# Fitting a nanobody to an arginine-rich site on a YARHG domain

A surface rich in arginine poses an awkward chemical problem. Each arginine ends in a well-hydrated positive charge but carries it on a flexible, largely nonpolar stem, so a binder must accommodate both. The site considered here, on a YARHG domain-containing protein from Hyphomicrobiales, mixed such arginines with acidic, polar and hydrophobic residues across helices and loops.

Target sequence: MADQPCDQLWQQRNSIFKAGGYCFRTPRAIAAFGNAGCKYDNILDVPLSARDRQVVNDIQRIERIKACPR

Starting nanobody (VHH) sequence: DVQLQESGGGLVQAGGSLRLSCAASGSTLSDYTVGWWRQAPGKEREFVARINDKGIIKLADSVKGRFTISIDSAENTLALQMNRLKPEDTAVYYCFAVDDWAYWGQGTQVTVSS

Folding the sequences together gives this model.
């Protein structure tokens, strides 16, 4: 994961939230994933499995370390 | 990046009141969904209250009628007014701000004695 470019990390993290039914708020995420049929306006309400939650946490940690753009 | 700092926690007797504050820097709080979660010892974290970027408020059933959430736009702070406190309200309270990314404060301890 640490070797992956910022855009790939960003896409991986947000694809998990898309699958969970998250309603994206930033223009970049809306353009990339769309909001059709989304269910959760608050990212913290999205029901993630324990495995998916760990993957998201790991990606976010690496995005912070790499100073990836949001 | 949003940076969040909680204050106002402490020890209070049951029936008392506390006001928690969360100061934000790096962004304007009213542009986010902002709120409070809490975690009691040995329990999973629990939603308490939030305001979305359109001003719509949601409160957990356990705190309705007792807690009030607000934003002070001039000070860029989030507040939680907690009245008629009960021992079961004892927890570390965390403020949060979210868009497609979640930001958390460090937490402030609230202890309600019987």
């Amino acid at each position: 994961m640490a070797d992956q470019p910022c855009d790939q990390l960003w896409q991986q993290r947000n694809s998990i939230f898309k699958a969970g039914g998250y309603c994206f708020r930033t223009p970049r995420a809306i353009a990339a994933f769309g909001n059709a049929g989304c269910k959760y306006d608050n990212i913290l309400d999205v029901p993630l499995s324990a495995r998916d939650r760990q993957v998201v946490n790991d990606i976010q940690r690496i995005e912070r370390i790499k100073a990836c753009p949001r | 990046d949003v940076q969040l700092q909680e204050s106002g926690g402490g020890l209070v007797q049951a029936g008392g009141s506390l006001r928690l504050s969360c100061a934000a820097s790096g962004s304007t709080l009213s542009d986010y969904t902002v709120g409070w979660w809490r975690q009691a010892p040995g329990k999973e974290r629990e939603f308490v209250a939030r305001i979305n970027d359109k001003g719509i408020i949601k409160l957990a059933d356990s705190v309705k009628g007792r807690f009030t959430i607000s934003i002070d736009s001039a000070e860029n702070t989030l507040a939680l007014q907690m009245n008629r406190l009960k021992p079961e309200d004892t927890a570390v309270y965390y403020c949060f701000a979210v868009d497609d990314w979640a930001y958390w404060g460090q937490g402030t301890q609230v202890t309600v004695s019987s």

Residues were numbered sequentially along each chain, without an antibody scheme. All structures and outcomes were computed predictions, and none was checked by experiment.

In the starting model, the nanobody's third complementarity-determining region (CDR3) supplied most of the interface, while its CDR2 residues Arg50 and Asp53 formed salt bridges with target Asp45 and Arg25, respectively. In each round, a script made changes to the best design so far, called the working design.

## Round 1: D31Y and Y103G

Together, D31Y and Y103G were predicted to impair binding severely. Binder Asp31, in CDR1, had only grazed target Arg25, whereas Tyr103, in CDR3, had hydrogen-bonded to target Arg70. The variant could not be placed reliably on the target. Losing that bond and loosening the loop with glycine was a plausible cause, although the changes were not separated.

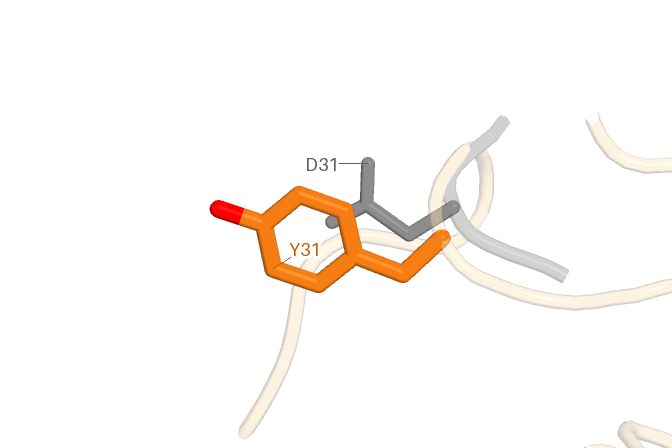
The D31Y change, with no target residue near enough to draw; close-ups show old side chains in gray, new ones in orange and target residues in blue. The close-ups each come from a single predicted structure, whose polar contacts are dashed; the description keeps to bonds found in a majority of the models.

## Round 2: D99F

The D99F variant was predicted to bind worse. In CDR3, Asp99 had formed a salt bridge with target Arg70, rested against target Arg25 and made a backbone hydrogen bond to target Tyr22. With phenylalanine, no dependable binding arrangement emerged, suggesting that a bulky ring suited this polar setting poorly.

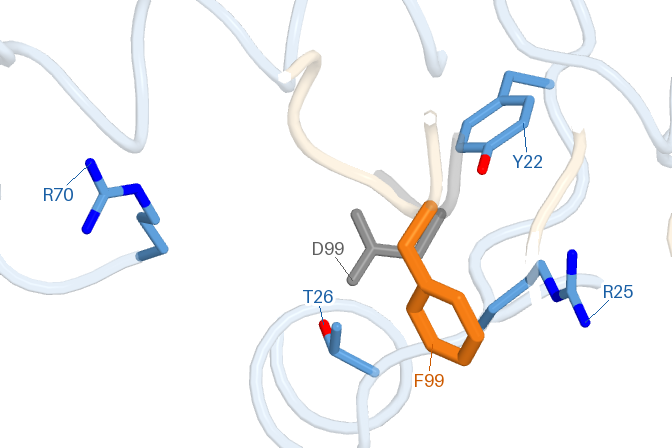
D99F beside target Tyr22, Arg25, Thr26 and Arg70.

## Round 3: D100E

D100E brought a large predicted loss. Binder Asp100 had nestled against the target loop containing Tyr22, Phe24 and Thr26, hydrogen-bonding to Tyr22, Thr26 and the backbone of Arg25 and Thr26. Its own backbone bonded to target Arg13. Glutamate preserved the charge yet left the complex uncertain, probably because its extra methylene pushed the carboxylate out of register with these closely spaced partners.

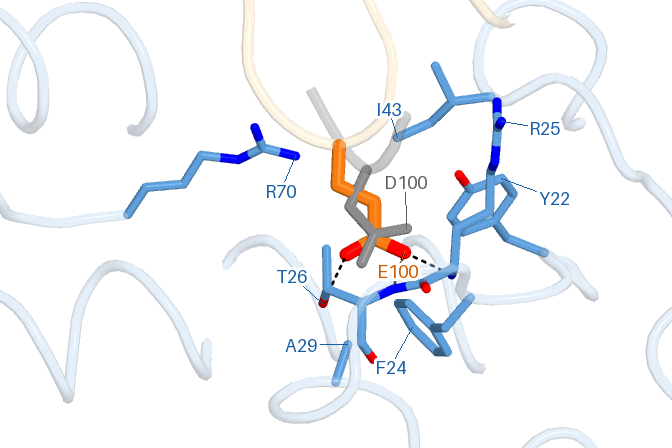
D100E with nearby target residues, including Tyr22, Phe24, Arg25 and Thr26.

## Round 4: D99F and W101L

Combining D99F with W101L was expected to hurt binding greatly. Binder Trp101 had lain against target Arg13, Gln60, Glu63, Arg64 and Arg70, and the variant had no well-defined position on the site. Because D99F alone had been less damaging, leucine probably added to the harm by covering less of these long side chains.

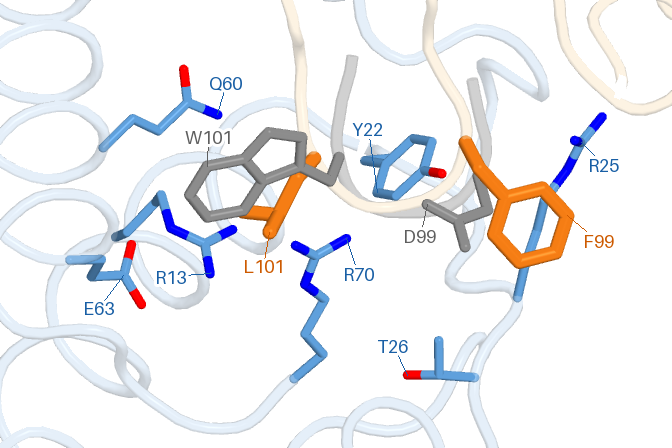
W101L and D99F among target residues including Arg13, Tyr22, Arg25, Gln60, Glu63 and Arg70.

## Round 5: D53Y and D100N

D53Y with D100N was predicted to diminish binding sharply. The first change removed the binder charge that paired with target Arg25. The second replaced the carboxylate facing the target loop with a neutral amide, turning a hydrogen-bond acceptor into a donor. Either could have explained why no credible complex was obtained.

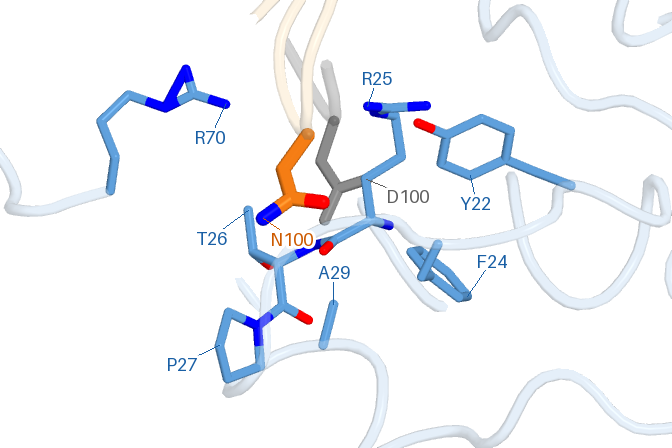
D100N, overlaid on the working design's pose, near target Tyr22, Phe24, Arg25 and Thr26.

## Round 6: D99Y and Y103E

A predicted loss followed from D99Y and Y103E. Both original binder residues had engaged target Arg70, Asp99 through a salt bridge and Tyr103 through a hydrogen bond. Glutamate could in principle have supplied a replacement charge, but the variant's placement was too uncertain to show this. The starting sequence remained the working design.

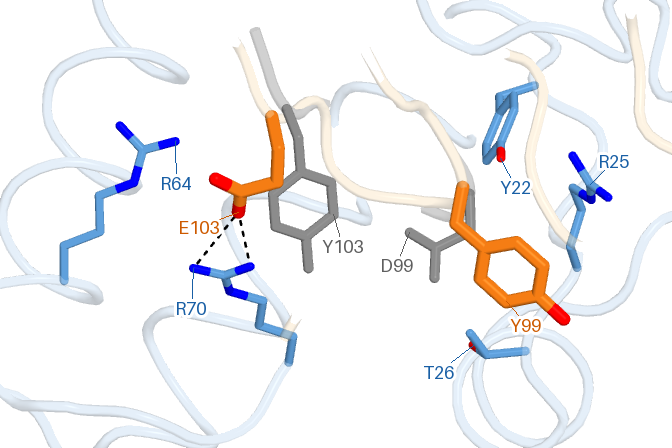
D99Y and Y103E with target Tyr22, Arg25, Thr26, Arg64 and Arg70.

## Round 7: F96D and W101F

Together, F96D and W101F were predicted to improve binding. Binder Asp96 touched target Leu44, as phenylalanine had, and Phe101 retained the tryptophan's contacts with target Arg13, Gln60, Glu63 and Arg64, though not Arg70. The binder's framework also gained contacts: Asp1 formed a salt bridge and Val2 a backbone hydrogen bond with target Arg64, while Trp37 met target Leu44.

The smaller side chains may have let the nanobody settle closer, but neither change could be credited alone. Both entered the working design.

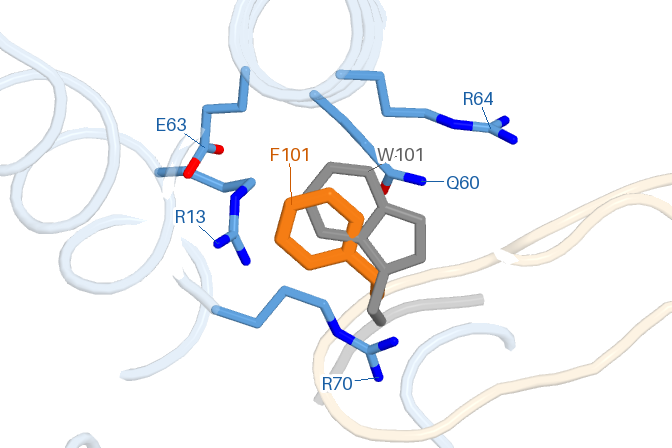
W101F against target Arg13, Gln60, Glu63, Arg64 and Arg70.

## Round 8: T28N and V98S

T28N with V98S gave a predicted gain, and both were carried forward. Binder position 28, in CDR1, had no lasting target contact before or after. In CDR3, Ser98 kept valine's backbone hydrogen bond to target Arg25 but gave up its packing against target Ile43 and Leu44. The contacts did not explain the gain, though they suggested that this packing was dispensable.

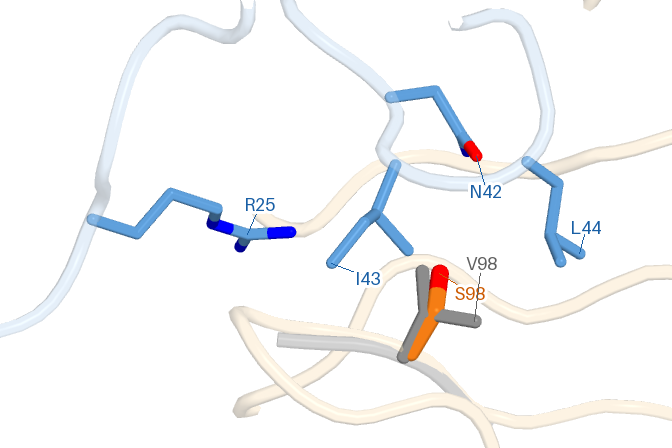
V98S near target Arg25, Asn42, Ile43 and Leu44.

## Round 9: L29I

L29I was expected to hurt binding. Neither leucine nor isoleucine at this CDR1 position made persistent contact with the target, so the interface offered no explanation. Branching nearer the backbone might have disturbed the nanobody's own loop packing.

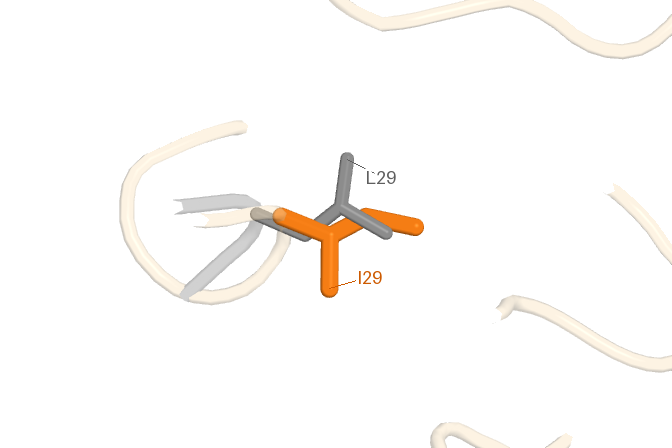
L29I, with no target residue close enough to be shown.

## Round 10: D31G and D100E

The variant carrying D31G and D100E was predicted to bind far worse. Binder Gly31 lost a marginal contact with target Arg25. Glu100 still bonded to target Arg13, Thr26 and the Arg25 backbone, but no longer to Tyr22 or the Thr26 backbone, and it ceased to lie against Phe24 and Arg25. Hydrogen bonds from binder Thr33 and Ser98 to target Arg25, and from binder Val2 to target Arg64, also disappeared, although Ser98 now touched target Leu44. As in round 3, the longer acid appeared to fit poorly.

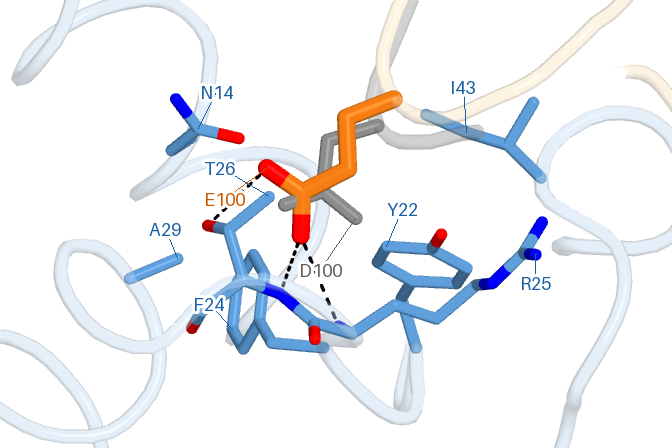
D100E amid target residues including Tyr22, Phe24, Arg25 and Thr26.

## Round 11: R50I and D100Y

R50I and D100Y produced a large predicted loss. Binder Arg50 had contacted target Asn42 and paired with target Asp45, an ionic interaction unavailable to isoleucine. Tyrosine was probably too large for the niche of binder Asp100. The model settled on no convincing complex, and the two effects could not be separated.

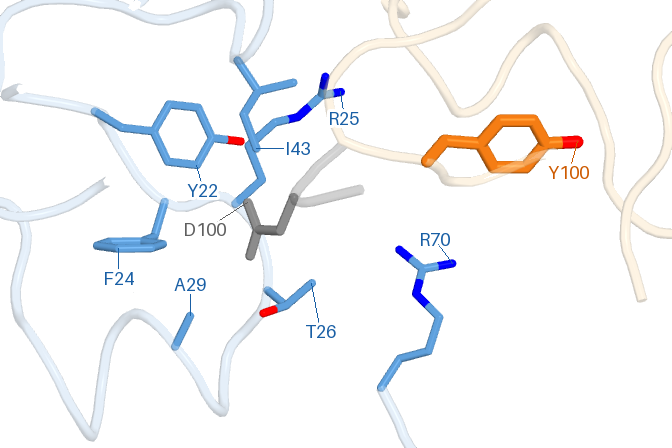
D100Y, superimposed on the working design's pose, beside target Tyr22, Phe24, Arg25 and Thr26.

## Round 12: Y103I

On its own, Y103I was predicted to impair binding severely. Binder Tyr103 had lain against target Arg64 and Arg70 and hydrogen-bonded to the latter, whereas the variant had no reliable binding geometry. Hydrophobicity alone seemed insufficient, since isoleucine offered the arginines neither a flat face nor a polar tip.

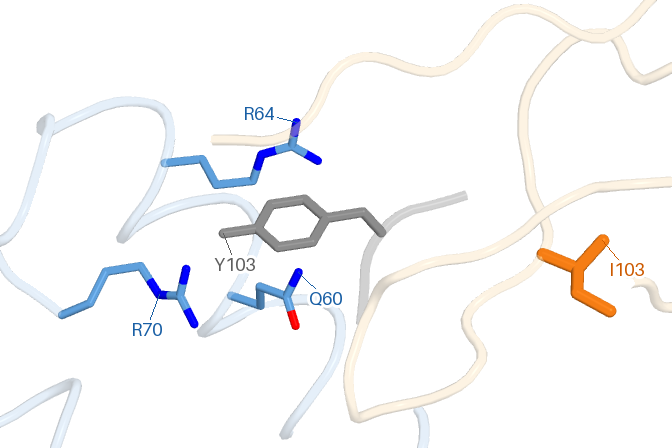
Y103I, laid onto the working design's pose, with target Gln60, Arg64 and Arg70.

## Round 13: A102V

A102V was predicted to boost binding and joined the working design. Like alanine, binder Val102 touched target Leu44 and made a backbone hydrogen bond to target Gln60. Its extra methyl groups plausibly fitted the hydrophobic leucine more snugly. Meanwhile, target Arg70 exchanged its salt bridge with binder Asp99 for one with binder Asp1, so a wider adjustment may also have contributed.

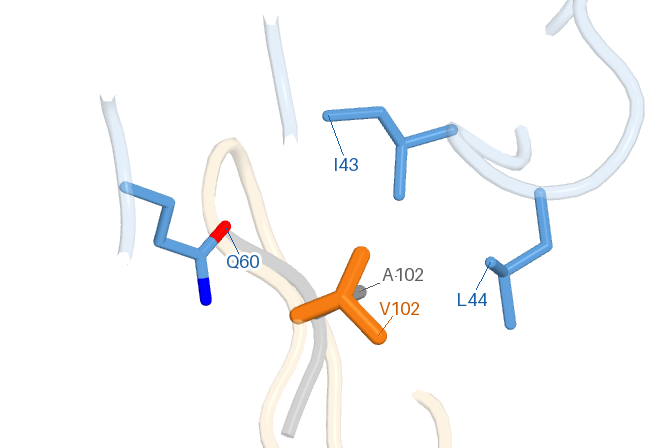
A102V next to target Ile43, Leu44 and Gln60.

## Round 14: D100L

D100L was expected to hurt binding greatly. Leucine resembled the binder's aspartate in its branched shape, but its side chain could form none of the hydrogen bonds to target Tyr22, Arg25 and Thor26. No trustworthy complex resulted, consistent with a niche whose polar groups needed partners.

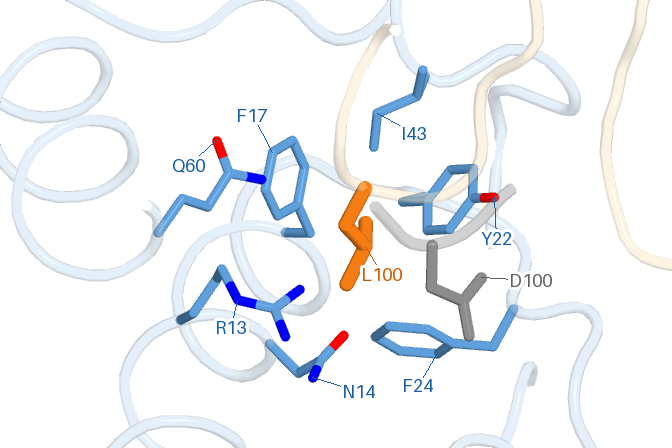
D100L with target residues including Arg13, Asn14, Phe17, Tyr22 and Phe24.

## Round 15: Y103D

With Y103D, the nanobody was predicted to bind worse. Binder Asp103 formed salt bridges with target Arg64 and Arg70 in place of tyrosine's packing and hydrogen bond. Binder Asp99 regained its bridge to target Arg70, and Val102 gained a backbone bond to target Arg64, but binder Asp1 and Val2 lost their bonds to that residue. The new charge pairs apparently did not repay the loss of the ring and those N-terminal interactions.

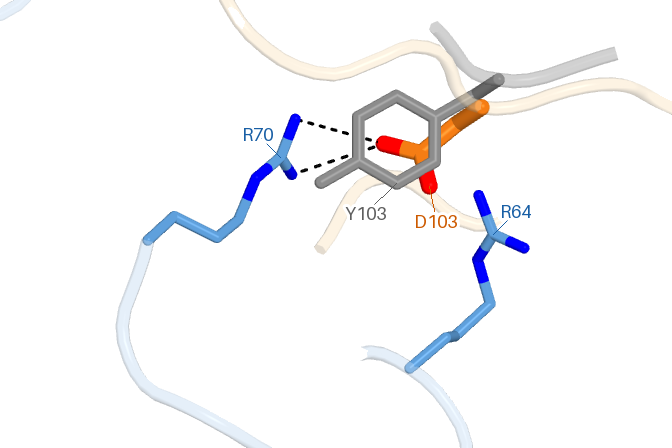
Y103D with target Arg64 and Arg70.

## Round 16: S98Q and D100N

S98Q and D100N together were predicted to diminish binding sharply. Binder Ser98 had bonded through its backbone to target Arg25, beside the Asp100 network, and the variant could not be positioned with any certainty. Glutamine may have crowded the loop, but the parallel with round 5 pointed to the missing carboxylate, although asparagine was never tried alone.

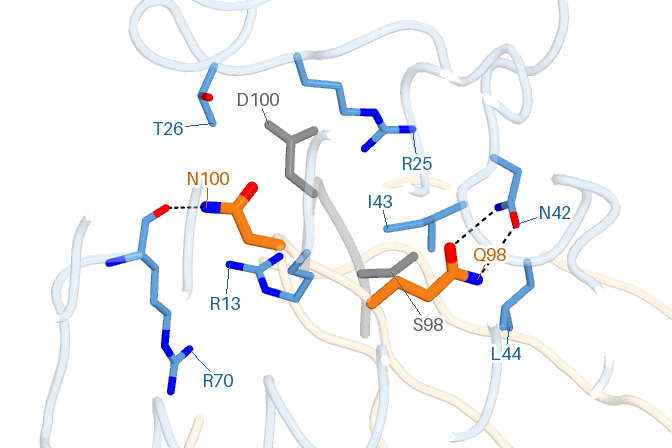
D100N and S98Q near target residues including Arg13, Arg25, Thr26, Ile43 and Leu44.

## Round 17: D96I and F101L

D96I with F101L led to a predicted loss. Binder position 96 only brushed target Leu44 with either side chain. Phe101 had by now spanned target Arg13, Gln60, Glu63, Arg64 and Arg70, whereas leucine missed Glu63 and Arg64. Binder Val2 also lost its bond to target Arg64, and binder Trp104 its contact with target Leu44. Reduced coverage at position 101 seemed the likelier cause, though it was not isolated.

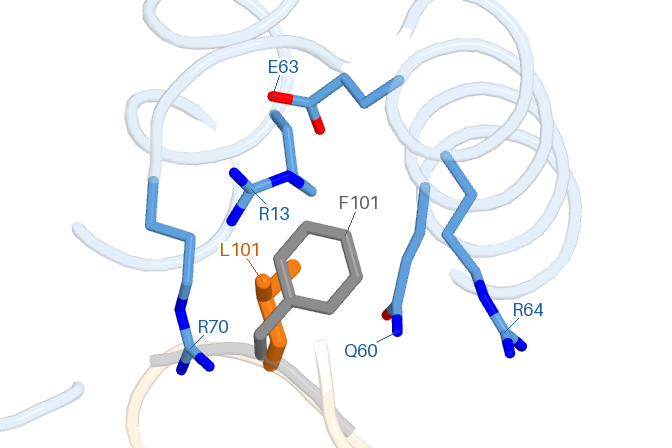
F101L among target Arg13, Gln60, Glu63, Arg64 and Arg70.

## Round 18: R50H and F101Y

The R50H and F101Y variant was predicted to bind far worse. Binder His50 hydrogen-bonded to target Asn42 but lacked the salt bridge to target Asp45. Binder Tyr101 added hydrogen bonds to target Arg13 and Glu63 while losing contact with Arg64. The links from binder Asp1 to target Arg70 and from binder Val2 to target Arg64 also vanished. Either change could have been responsible, and the added hydrogen bonds did not compensate.

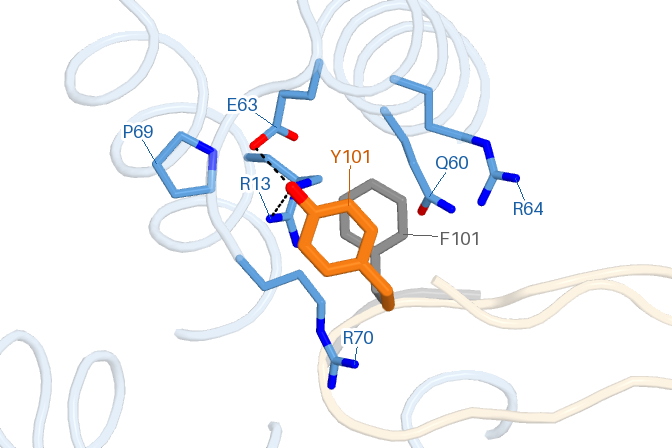
F101Y with target Arg13, Gln60, Glu63, Arg64, Pro69 and Arg70.

## Round 19: D99T

D99T left predicted binding essentially unchanged and was not adopted. Binder Thr99 kept the backbone hydrogen bond to target Tyr22 but no longer leaned on target Arg25, and binder Asp1 and Val2 lost their bonds to target Arg64. The charge at position 99 thus seemed dispensable in this design, where its salt bridge was already absent.

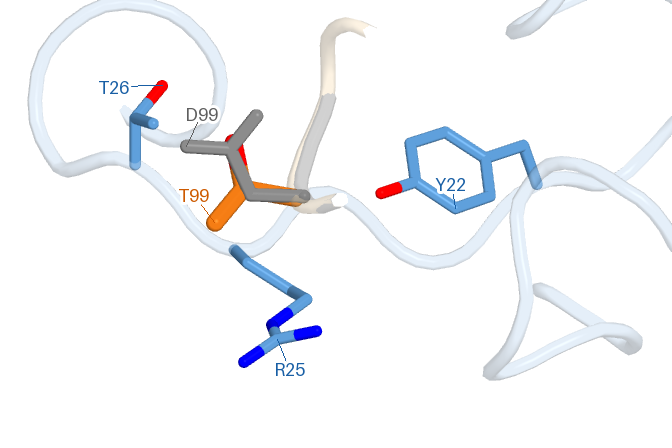
D99T beside target Tyr22, Arg25 and Thr26.

## The design with T28N, F96D, V98S, W101F and A102V

The best design was the working design from round 13, which was predicted to bind far better than the start and had a confidently modelled interface.

Final sequence: DVQLQESGGGLVQAGGSLRLSCAASGSNLSDYTVGWWRQAPGKEREFVARINDKGIIKLADSVKGRFTISIDSAENTLALQMNRLKPEDTAVYYCDASDDFVYWGQGTQVTVSS

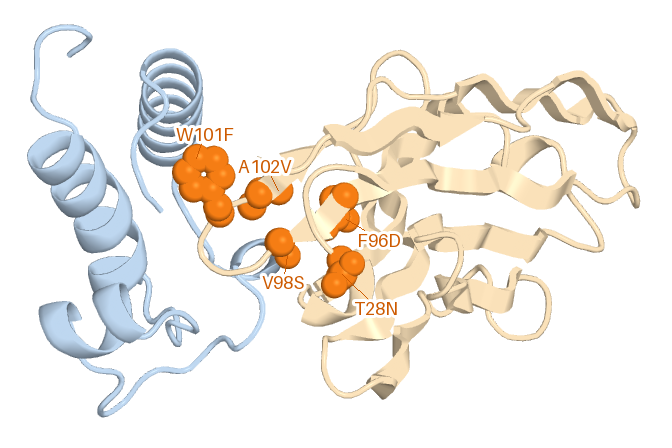
The whole final complex, with the target in pale blue, the binder in pale orange and side chains that differ from the start as orange spheres.

Above all, the predictions favored aspartate at binder position 100, where a short carboxylate matched the target loop from Tyr22 to Thr26. Every variant with a longer or uncharged residue there suffered a large predicted loss. They also favored aromatic rings against the target's arginines, with phenylalanine at binder position 101 and tyrosine at 103, and valine at 102 against target Leu44. The evidence for Phe101, like that for Asp96 and Ser98, came only from paired changes. Position 99 accepted a small polar residue but fared worse in variants carrying a ring.

Around this core, the favored design kept binder Arg50 and Asp53 paired with target Asp45 and Arg25, its N-terminus beside target Arg64 and Arg70, and its framework Trp37 and Trp104 against target Leu44. The predictions argued against replacing the rings at 101 and 103 with aliphatic side chains, and against trading their packing for extra salt bridges or hydrogen bonds.